A phenylalanine, sitting in a helix just ahead of a glutamate and a serine, was the most distinctive residue of this site on a winged helix DNA-binding protein from Agromyces. The binder was an antibody Fv, with its heavy chain (HC) and light chain (LC) each numbered sequentially. All structures and binding effects described here were computed, and none was measured.

Target sequence: MSTITDTRSITGTRAVHAGEETERRARASIAVGRTRGYYRLLFESGPVDAATFAVLAGIPESNARAWLAEQLDAGLLRAVDAPDGTHEELLLPGEFVPILLGDRGEPELDGARRLLEQHRHELPRVLEV

Starting Fv: VH: QVQLQESGPGLVKPSETLSLTCTVSGFSISLYGWHWVRQAPGKGLEWLGVIYNPEITKYNTPFTSRLTISVDTSKNQFSLKLSSVTAADTAVYYCARTRGGALDHWGQGTLVTVSS VL: EIVLTQSPDFQSVTPKEKVTITCRASQSVERFLHWYQQKPDQSPKLLIKHASELVSGIPSRFSGSGSGTDFTLTINSLEAEDAATYYCQQGIGGRATFGQGTKLEIK

The two are predicted to dock like this:
Amino acid sequence: MSTITDTRSITGTRAVHAGEETERRARASIAVGRTRGYYRLLFESGPVDAATFAVLAGIPESNARAWLAEQLDAGLLRAVDAPDGTHEELLLPGEFVPILLGDRGEPELDGARRLLEQHRHELPRVLEV
Amino acid sequence: QVQLQESGPGLVKPSETLSLTCTVSGFSISLYGWHWVRQAPGKGLEWLGVIYNPEITKYNTPFTSRLTISVDTSKNQFSLKLSSVTAADTAVYYCARTRGGALDHWGQGTLVTVSS
Amino acid sequence: EIVLTQSPDFQSVTPKEKVTITCRASQSVERFLHWYQQKPDQSPKLLIKHASELVSGIPSRFSGSGSGTDFTLTINSLEAEDAATYYCQQGIGGRATFGQGTKLEIK
């Protein structure tokens, strides 16, 4: 991760500011998801579209679409085709689960831990330690 | 086109292990949750367990000591092993897929008889 | 453990009548309650998901309502083909617990 300083050009300073703002918004969105239990809903439901997620989360569909879009933009969800091929659904990759749910050694996460270890060097930036 | 198909022996001796396989066609097994549900003759539906995110399992409490659910992603199959069977395990066994918390696709079911 | 209790266990009904089946959960399942129809010698078929969302291709005479612990499946004008056993199922925690079933027969 590069160090960013004031000795860089004005253009470089703008790029650093834009990147910091994007990362702050992503972290705020992740905090919402953790507080409201959205990652457990995604983990346990499998792929869902926004309408289904809204029902499961008990929120307006517009709020569900907005939050899910933020997760996609942060690299936390993958789009997959619905089984009938008519639309896309969103999947929470299993390797992100121990980080996003908080892992305390629960046996139900054994498989997710193995996936995380296999893919640790490929994590989205917002999930890096 | 999405299909789930149960296969395995229809007759199992008491005290042995019941083994069934569900073959999935039309989509990837690694993307969903995959359940086993059974129904004894004349009785209701009984959930056995689920496997999802290839290696994460949950079992119904009465079965935790006897039940193993596993997946073979290269064959797009998941399997059930139920050890130490008795006549009480005679049932139609269904495989099913979770989508959005509901079981939206079911296999045709296969009758397994445990006979002494 | 969450227990789902359906009522009635059995009902003999006349075509065109309105039929109501209830499902009561021993603790809140929020909206994670689903309804299935099973005809003799067939696999269960999903009718209603998330308490009230009618599945595509299911006739509009079927409807669902409720949240928390008390749920209802309604068939507004019963047809002969609706003779079947109906199950509720809760999906909290990635699990799938079923009610004991309600059998409907045609008089």

The starting Fv had no reliable modelled position on the target. It served as the first reference, meaning the best design so far, on which each variant was built and against which it was judged.

The first variant combined R to E at position 99 and G to D at position 100, both in HC CDR3, with F to L at position 32 in LC CDR1. In summary, the prediction was a setback. The mutations removed a positive charge, added two negative ones and took away an aromatic ring. Neither design docked convincingly, so no contacts could explain the result.

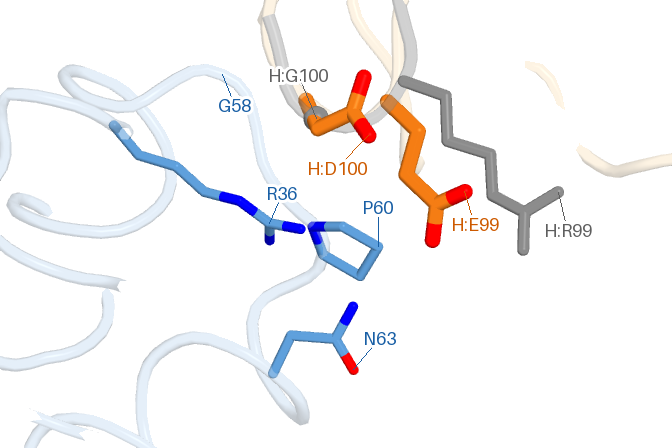
HC R to E at position 99 and G to D at position 100, with the old binder laid onto the new pose, old side chains in gray, new ones in orange, and target R36, G58, P60 and N63 in blue. Here and below, any dashes link polar atoms that lie close in one sampled model; the text counts only contacts that most of the models share.

On the HC, Y to F at position 32 in CDR1, Y to F at position 52 in CDR2 and R to N at position 99 together likely disfavored complex formation. Both tyrosines lost their hydroxyls, and CDR3 again lost an arginine. The pose remained uncertain, and the cost could not be divided among the three.

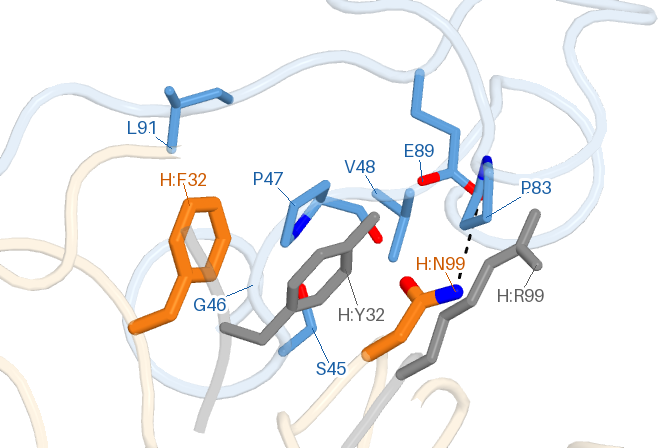
HC Y to F at position 32 and R to N at position 99, with target S45, P47, P83 and E89.

With R to N at HC position 99 alone, the predicted association seemed to deteriorate. There was still no dependable pose, but this mutation was isolated, which suggested that the length or charge of arginine was useful here.

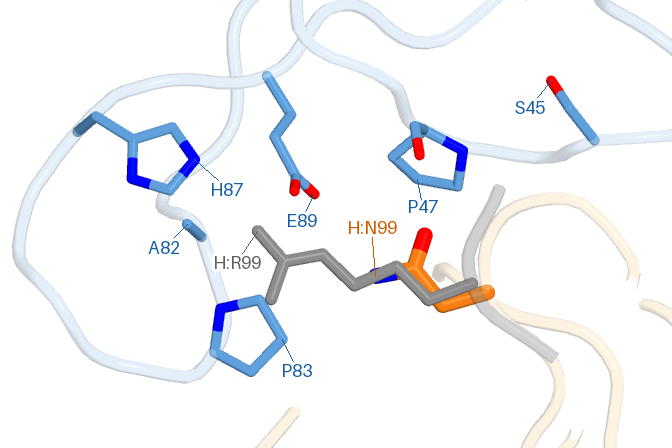
HC R to N at position 99, with target P83, H87 and E89.

The thing to know about T to N at HC position 98, R to D at HC position 99 and F to G at LC position 32 was that together they weakened the modelled interaction. HC CDR3 became more acidic and LC CDR1 lost a large side chain, though no trustworthy contacts showed which mattered.

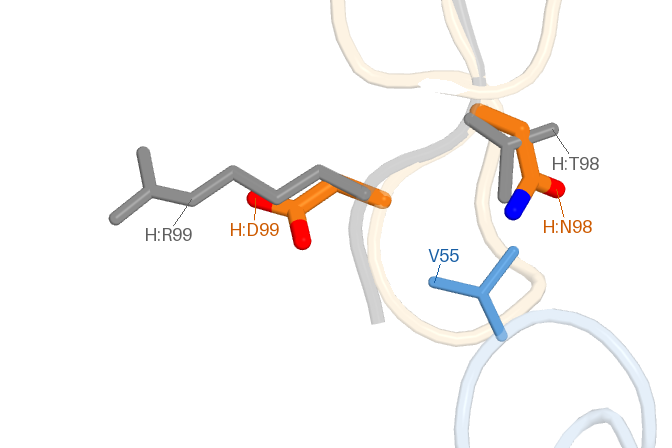
HC R to D at position 99 and T to N at position 98, with target V55 and the old binder laid onto the new pose.

L to N at position 31, in HC CDR1, was predicted to leave the Fv better able to bind. A well-defined pose now appeared, with HC N31 resting against V80 and L91 on the target's strands. A small polar amide may have suited that surface better than leucine, although there were no earlier contacts to compare. This variant became the reference.

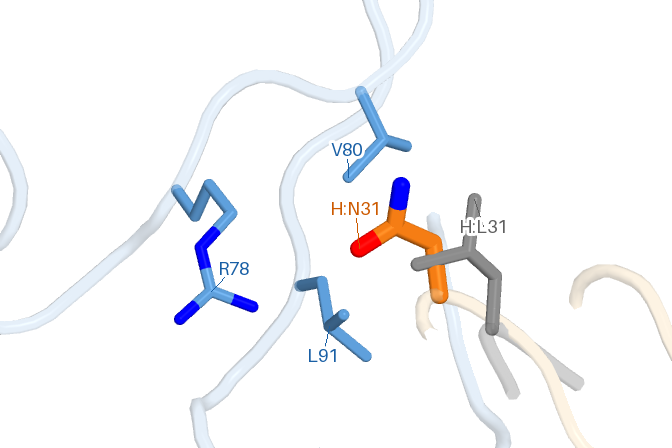
HC L to N at position 31, with target R78, V80 and L91.

For G to E at HC position 100, the computed verdict was a large setback. In the reference, HC G100 made a backbone-to-backbone hydrogen bond with target S45, whereas the variant had no reliable pose. Such a close approach of two main chains probably left little room for a side chain, especially a charged one.

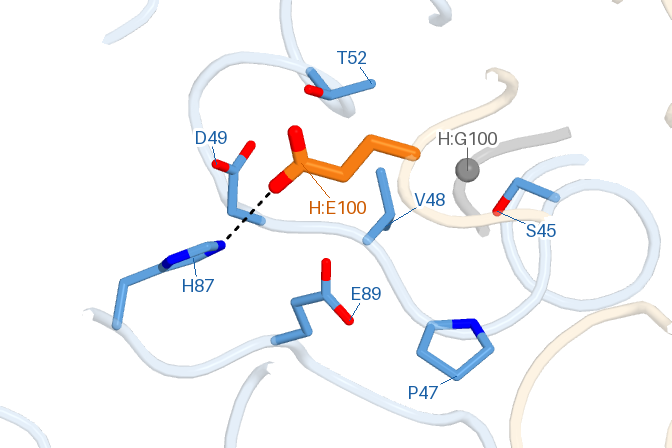
HC G to E at position 100, with target S45, P47, D49 and E89.

The HC combination of N to G at position 31, T to L at position 98 and G to E at position 100 likely disfavored complex formation by a wide margin. HC N31 had lain against target V80 and L91, while HC T98 had only grazed target S45, and the pose again became uncertain. Since glutamate at position 100 had been very costly alone, this said little about the other two mutations.

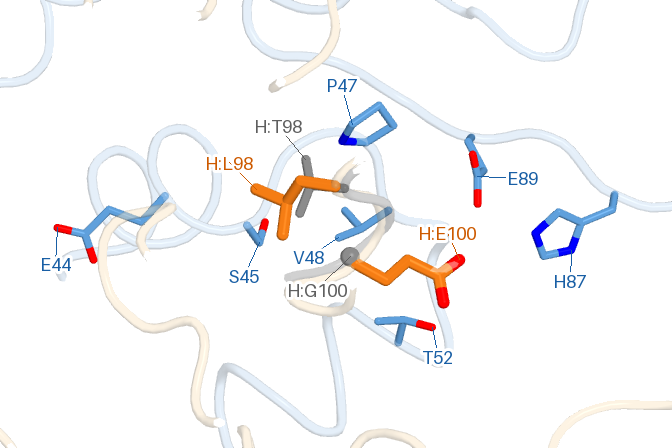
HC G to E at position 100 and T to L at position 98, laid onto the earlier pose, with target E44, S45 and P47.

With Y to W at position 32, R to E at position 99 and G to Q at position 100, all on the HC, the modelled association seemed to deteriorate sharply. In the reference, HC Y32 touched target P47 and hydrogen bonded to target E89, while HC R99 formed a salt bridge with E89 and a hydrogen bond to target H87. The variant could not be placed with confidence. Repulsion from E89 and crowding at HC position 100 were both plausible causes.

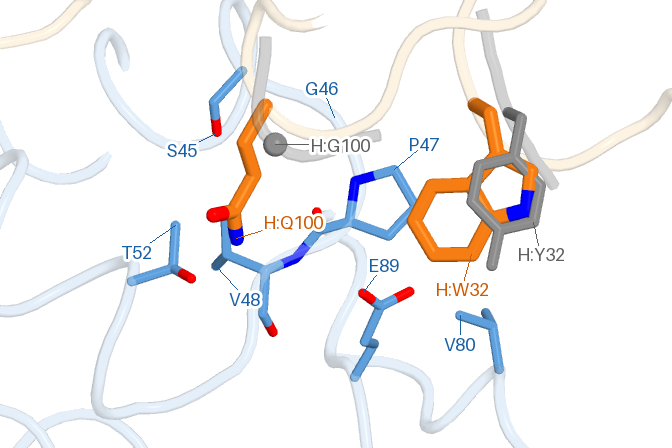
HC G to Q at position 100 and Y to W at position 32, laid onto the earlier pose, with target S45, P47 and E89.

The main point about Y to F at HC position 52, R to Q at HC position 99 and R to S at LC position 31 was that they greatly weakened the predicted interaction. HC Y52 had hydrogen bonded to the backbone of target E44, HC R99 had paired with target E89, and LC R31, in CDR1, had leaned on target V55. Losing a hydroxyl and two long cationic side chains at once may explain why no clear pose survived.

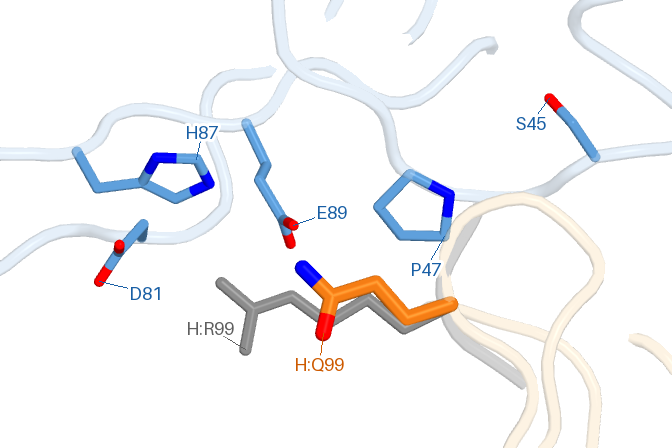
HC R to Q at position 99, laid onto the earlier pose, with target D81, H87 and E89.

G to N at position 33, in HC CDR1, was expected to leave the Fv far better able to bind. Glycine had made no consistent contact, whereas asparagine hydrogen bonded to the backbone of target F43, the helical phenylalanine. HC Y52 also settled against F43 and HC I56 against target V97, while HC Y32 lost its bond to target E89 and HC K58 its contact with F43. The benefit may therefore have come partly from a reseating of HC CDR2. This became the reference.

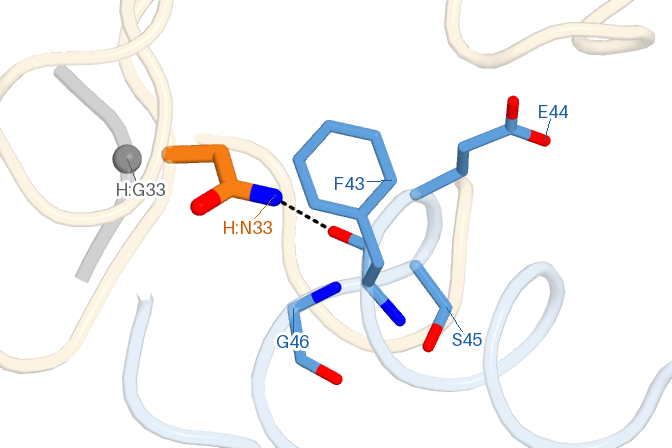
HC G to N at position 33, with target F43, E44, S45 and G46.

Y to L at HC position 52, T to F at HC position 98 and F to W at LC position 32 added up to a predicted improvement. HC L52 kept the contact with target F43, and HC F98 lay against target S45, which threonine had only brushed. LC W32 retained target L41 and L56 and also reached E44 and S45. Elsewhere, HC K58 returned to F43 and LC H50 met target T52, although HC N33 lost its hydrogen bond. The larger rings plausibly covered the helix more fully, but no mutation was isolated. All three were carried forward.

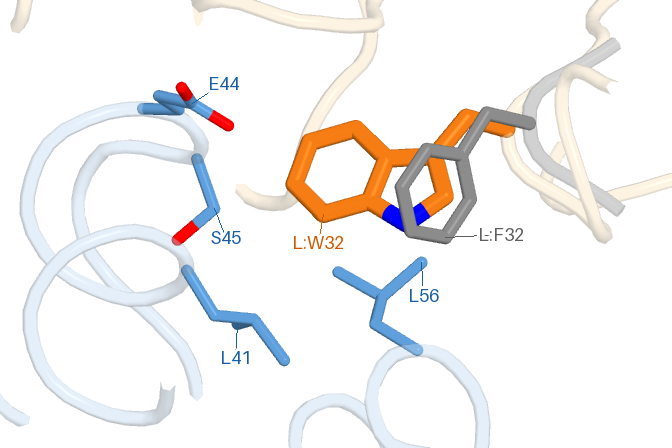
LC F to W at position 32, with target L41, E44, S45 and L56.

R to Y at HC position 99, R to K at LC position 31 and W to F at LC position 32 likely disfavored complex formation strongly. HC Y99 offered target E89 a hydrogen bond in place of the salt bridge and no longer touched target P83. LC K31 lost target V55, and LC F32 held only target L56. The backbone bond from HC G100 to target S45 also disappeared. New contacts, including a salt bridge from HC K58 to target E108, apparently did not compensate.

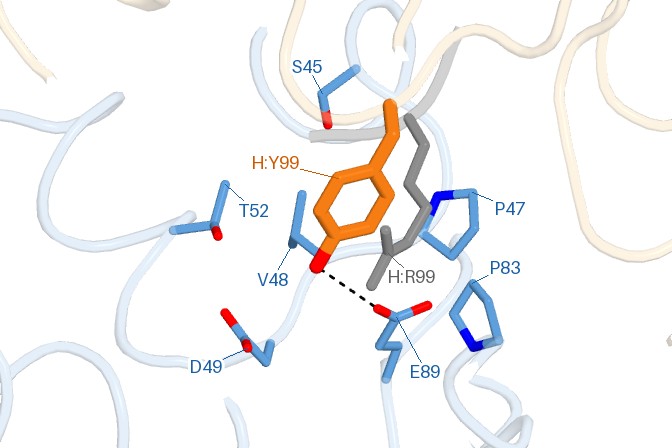
HC R to Y at position 99, with target P47, P83 and E89.

With N to E at position 31, F to L at position 98 and R to Q at position 99, all on the HC, the computed association seemed to deteriorate badly. HC E31 turned a hydrogen bond with target R78 into a salt bridge, and HC L98 still touched target S45. However, HC Q99 lost target P83 and traded the salt bridge with target E89 for a hydrogen bond. HC S30 and I56 also let go of target R78 and V97, respectively. The missing arginine was the likeliest cause, though that was an inference.

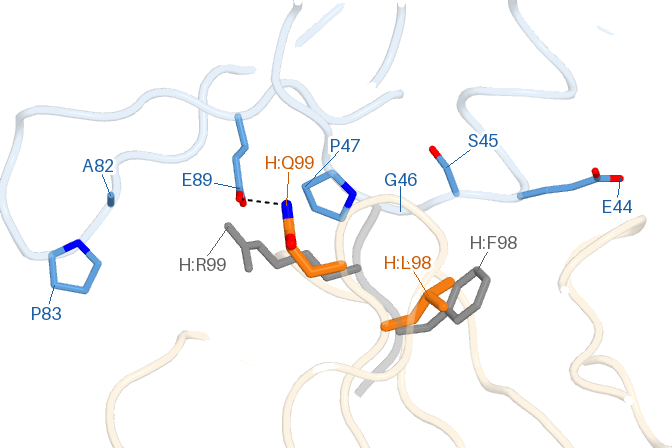
HC R to Q at position 99 and F to L at position 98, with target S45, P83 and E89.

The thing to know about N to D at position 31, E to Y at position 55 and K to R at position 58, all on the HC, was that they strengthened the predicted interaction. HC D31 replaced the hydrogen bond to target R78 with a salt bridge and stayed against target V80. In CDR2, HC E55 had only skimmed target E108, G111 and R114, whereas tyrosine rested on G111 and L115. HC K58 had touched target F43 and E108; arginine kept F43 and formed salt bridges with target E44 and E108, despite the like charge of target R40 nearby. Better charge pairing and added packing probably both helped, and the three mutations were kept together.

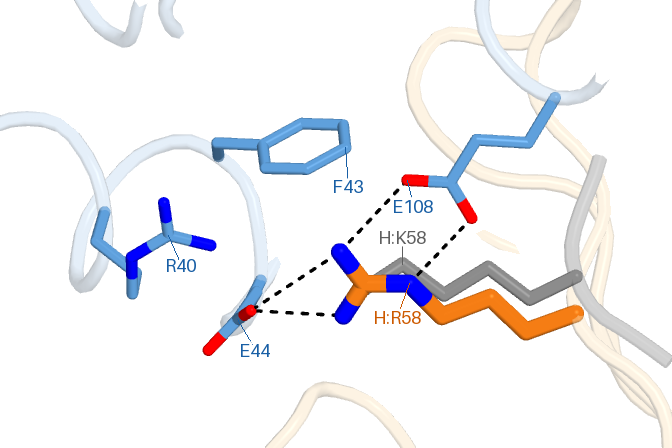
HC K to R at position 58, with target R40, F43, E44 and E108.

That variant was the best overall, and was predicted to bind far better than the starting Fv. It differed from the start in carrying HC D31, N33, L52, Y55, R58 and F98, plus LC W32.

Final Fv: VH: QVQLQESGPGLVKPSETLSLTCTVSGFSISDYNWHWVRQAPGKGLEWLGVILNPYITRYNTPFTSRLTISVDTSKNQFSLKLSSVTAADTAVYYCARFRGGALDHWGQGTLVTVSS VL: EIVLTQSPDFQSVTPKEKVTITCRASQSVERWLHWYQQKPDQSPKLLIKHASELVSGIPSRFSGSGSGTDFTLTINSLEAEDAATYYCQQGIGGRATFGQGTKLEIK

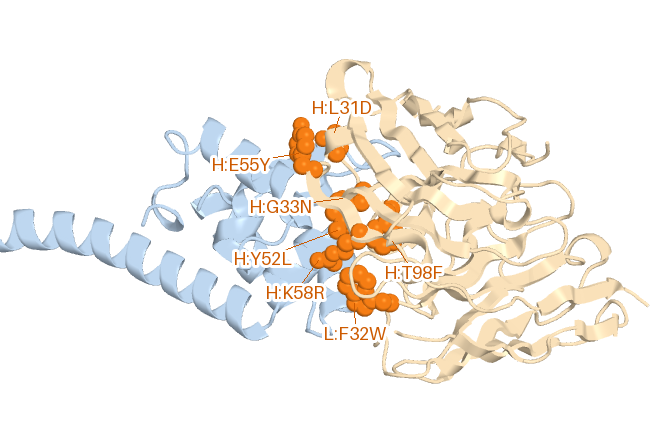
The whole final complex, with the target in pale blue, the binder in pale orange and side chains that differ from the start as orange spheres.

For this target, the predictions favored an HC CDR3 with arginine at position 99, against target P83 and E89, followed by glycines at 100 and 101 whose backbones bonded to target S45. Around target F43 they favored hydrophobic side chains at HC 52 and 56, with arginine at HC 58 reaching target E44 and E108. Asparagine at HC 33 gave a large gain alone, although its hydrogen bond did not persist. A short polar or acidic residue at HC 31 suited target R78 and V80. Aromatic rings at HC 55, HC 98 and LC 32 covered helical surfaces, though their support came only from combined mutations.

The predictions argued against replacing HC R99 or G100, since every variant that did so fared worse, even when it gained a salt bridge elsewhere. Shrinking LC R31 or the ring at LC 32 also looked unhelpful, but neither was tested without losing HC R99 as well.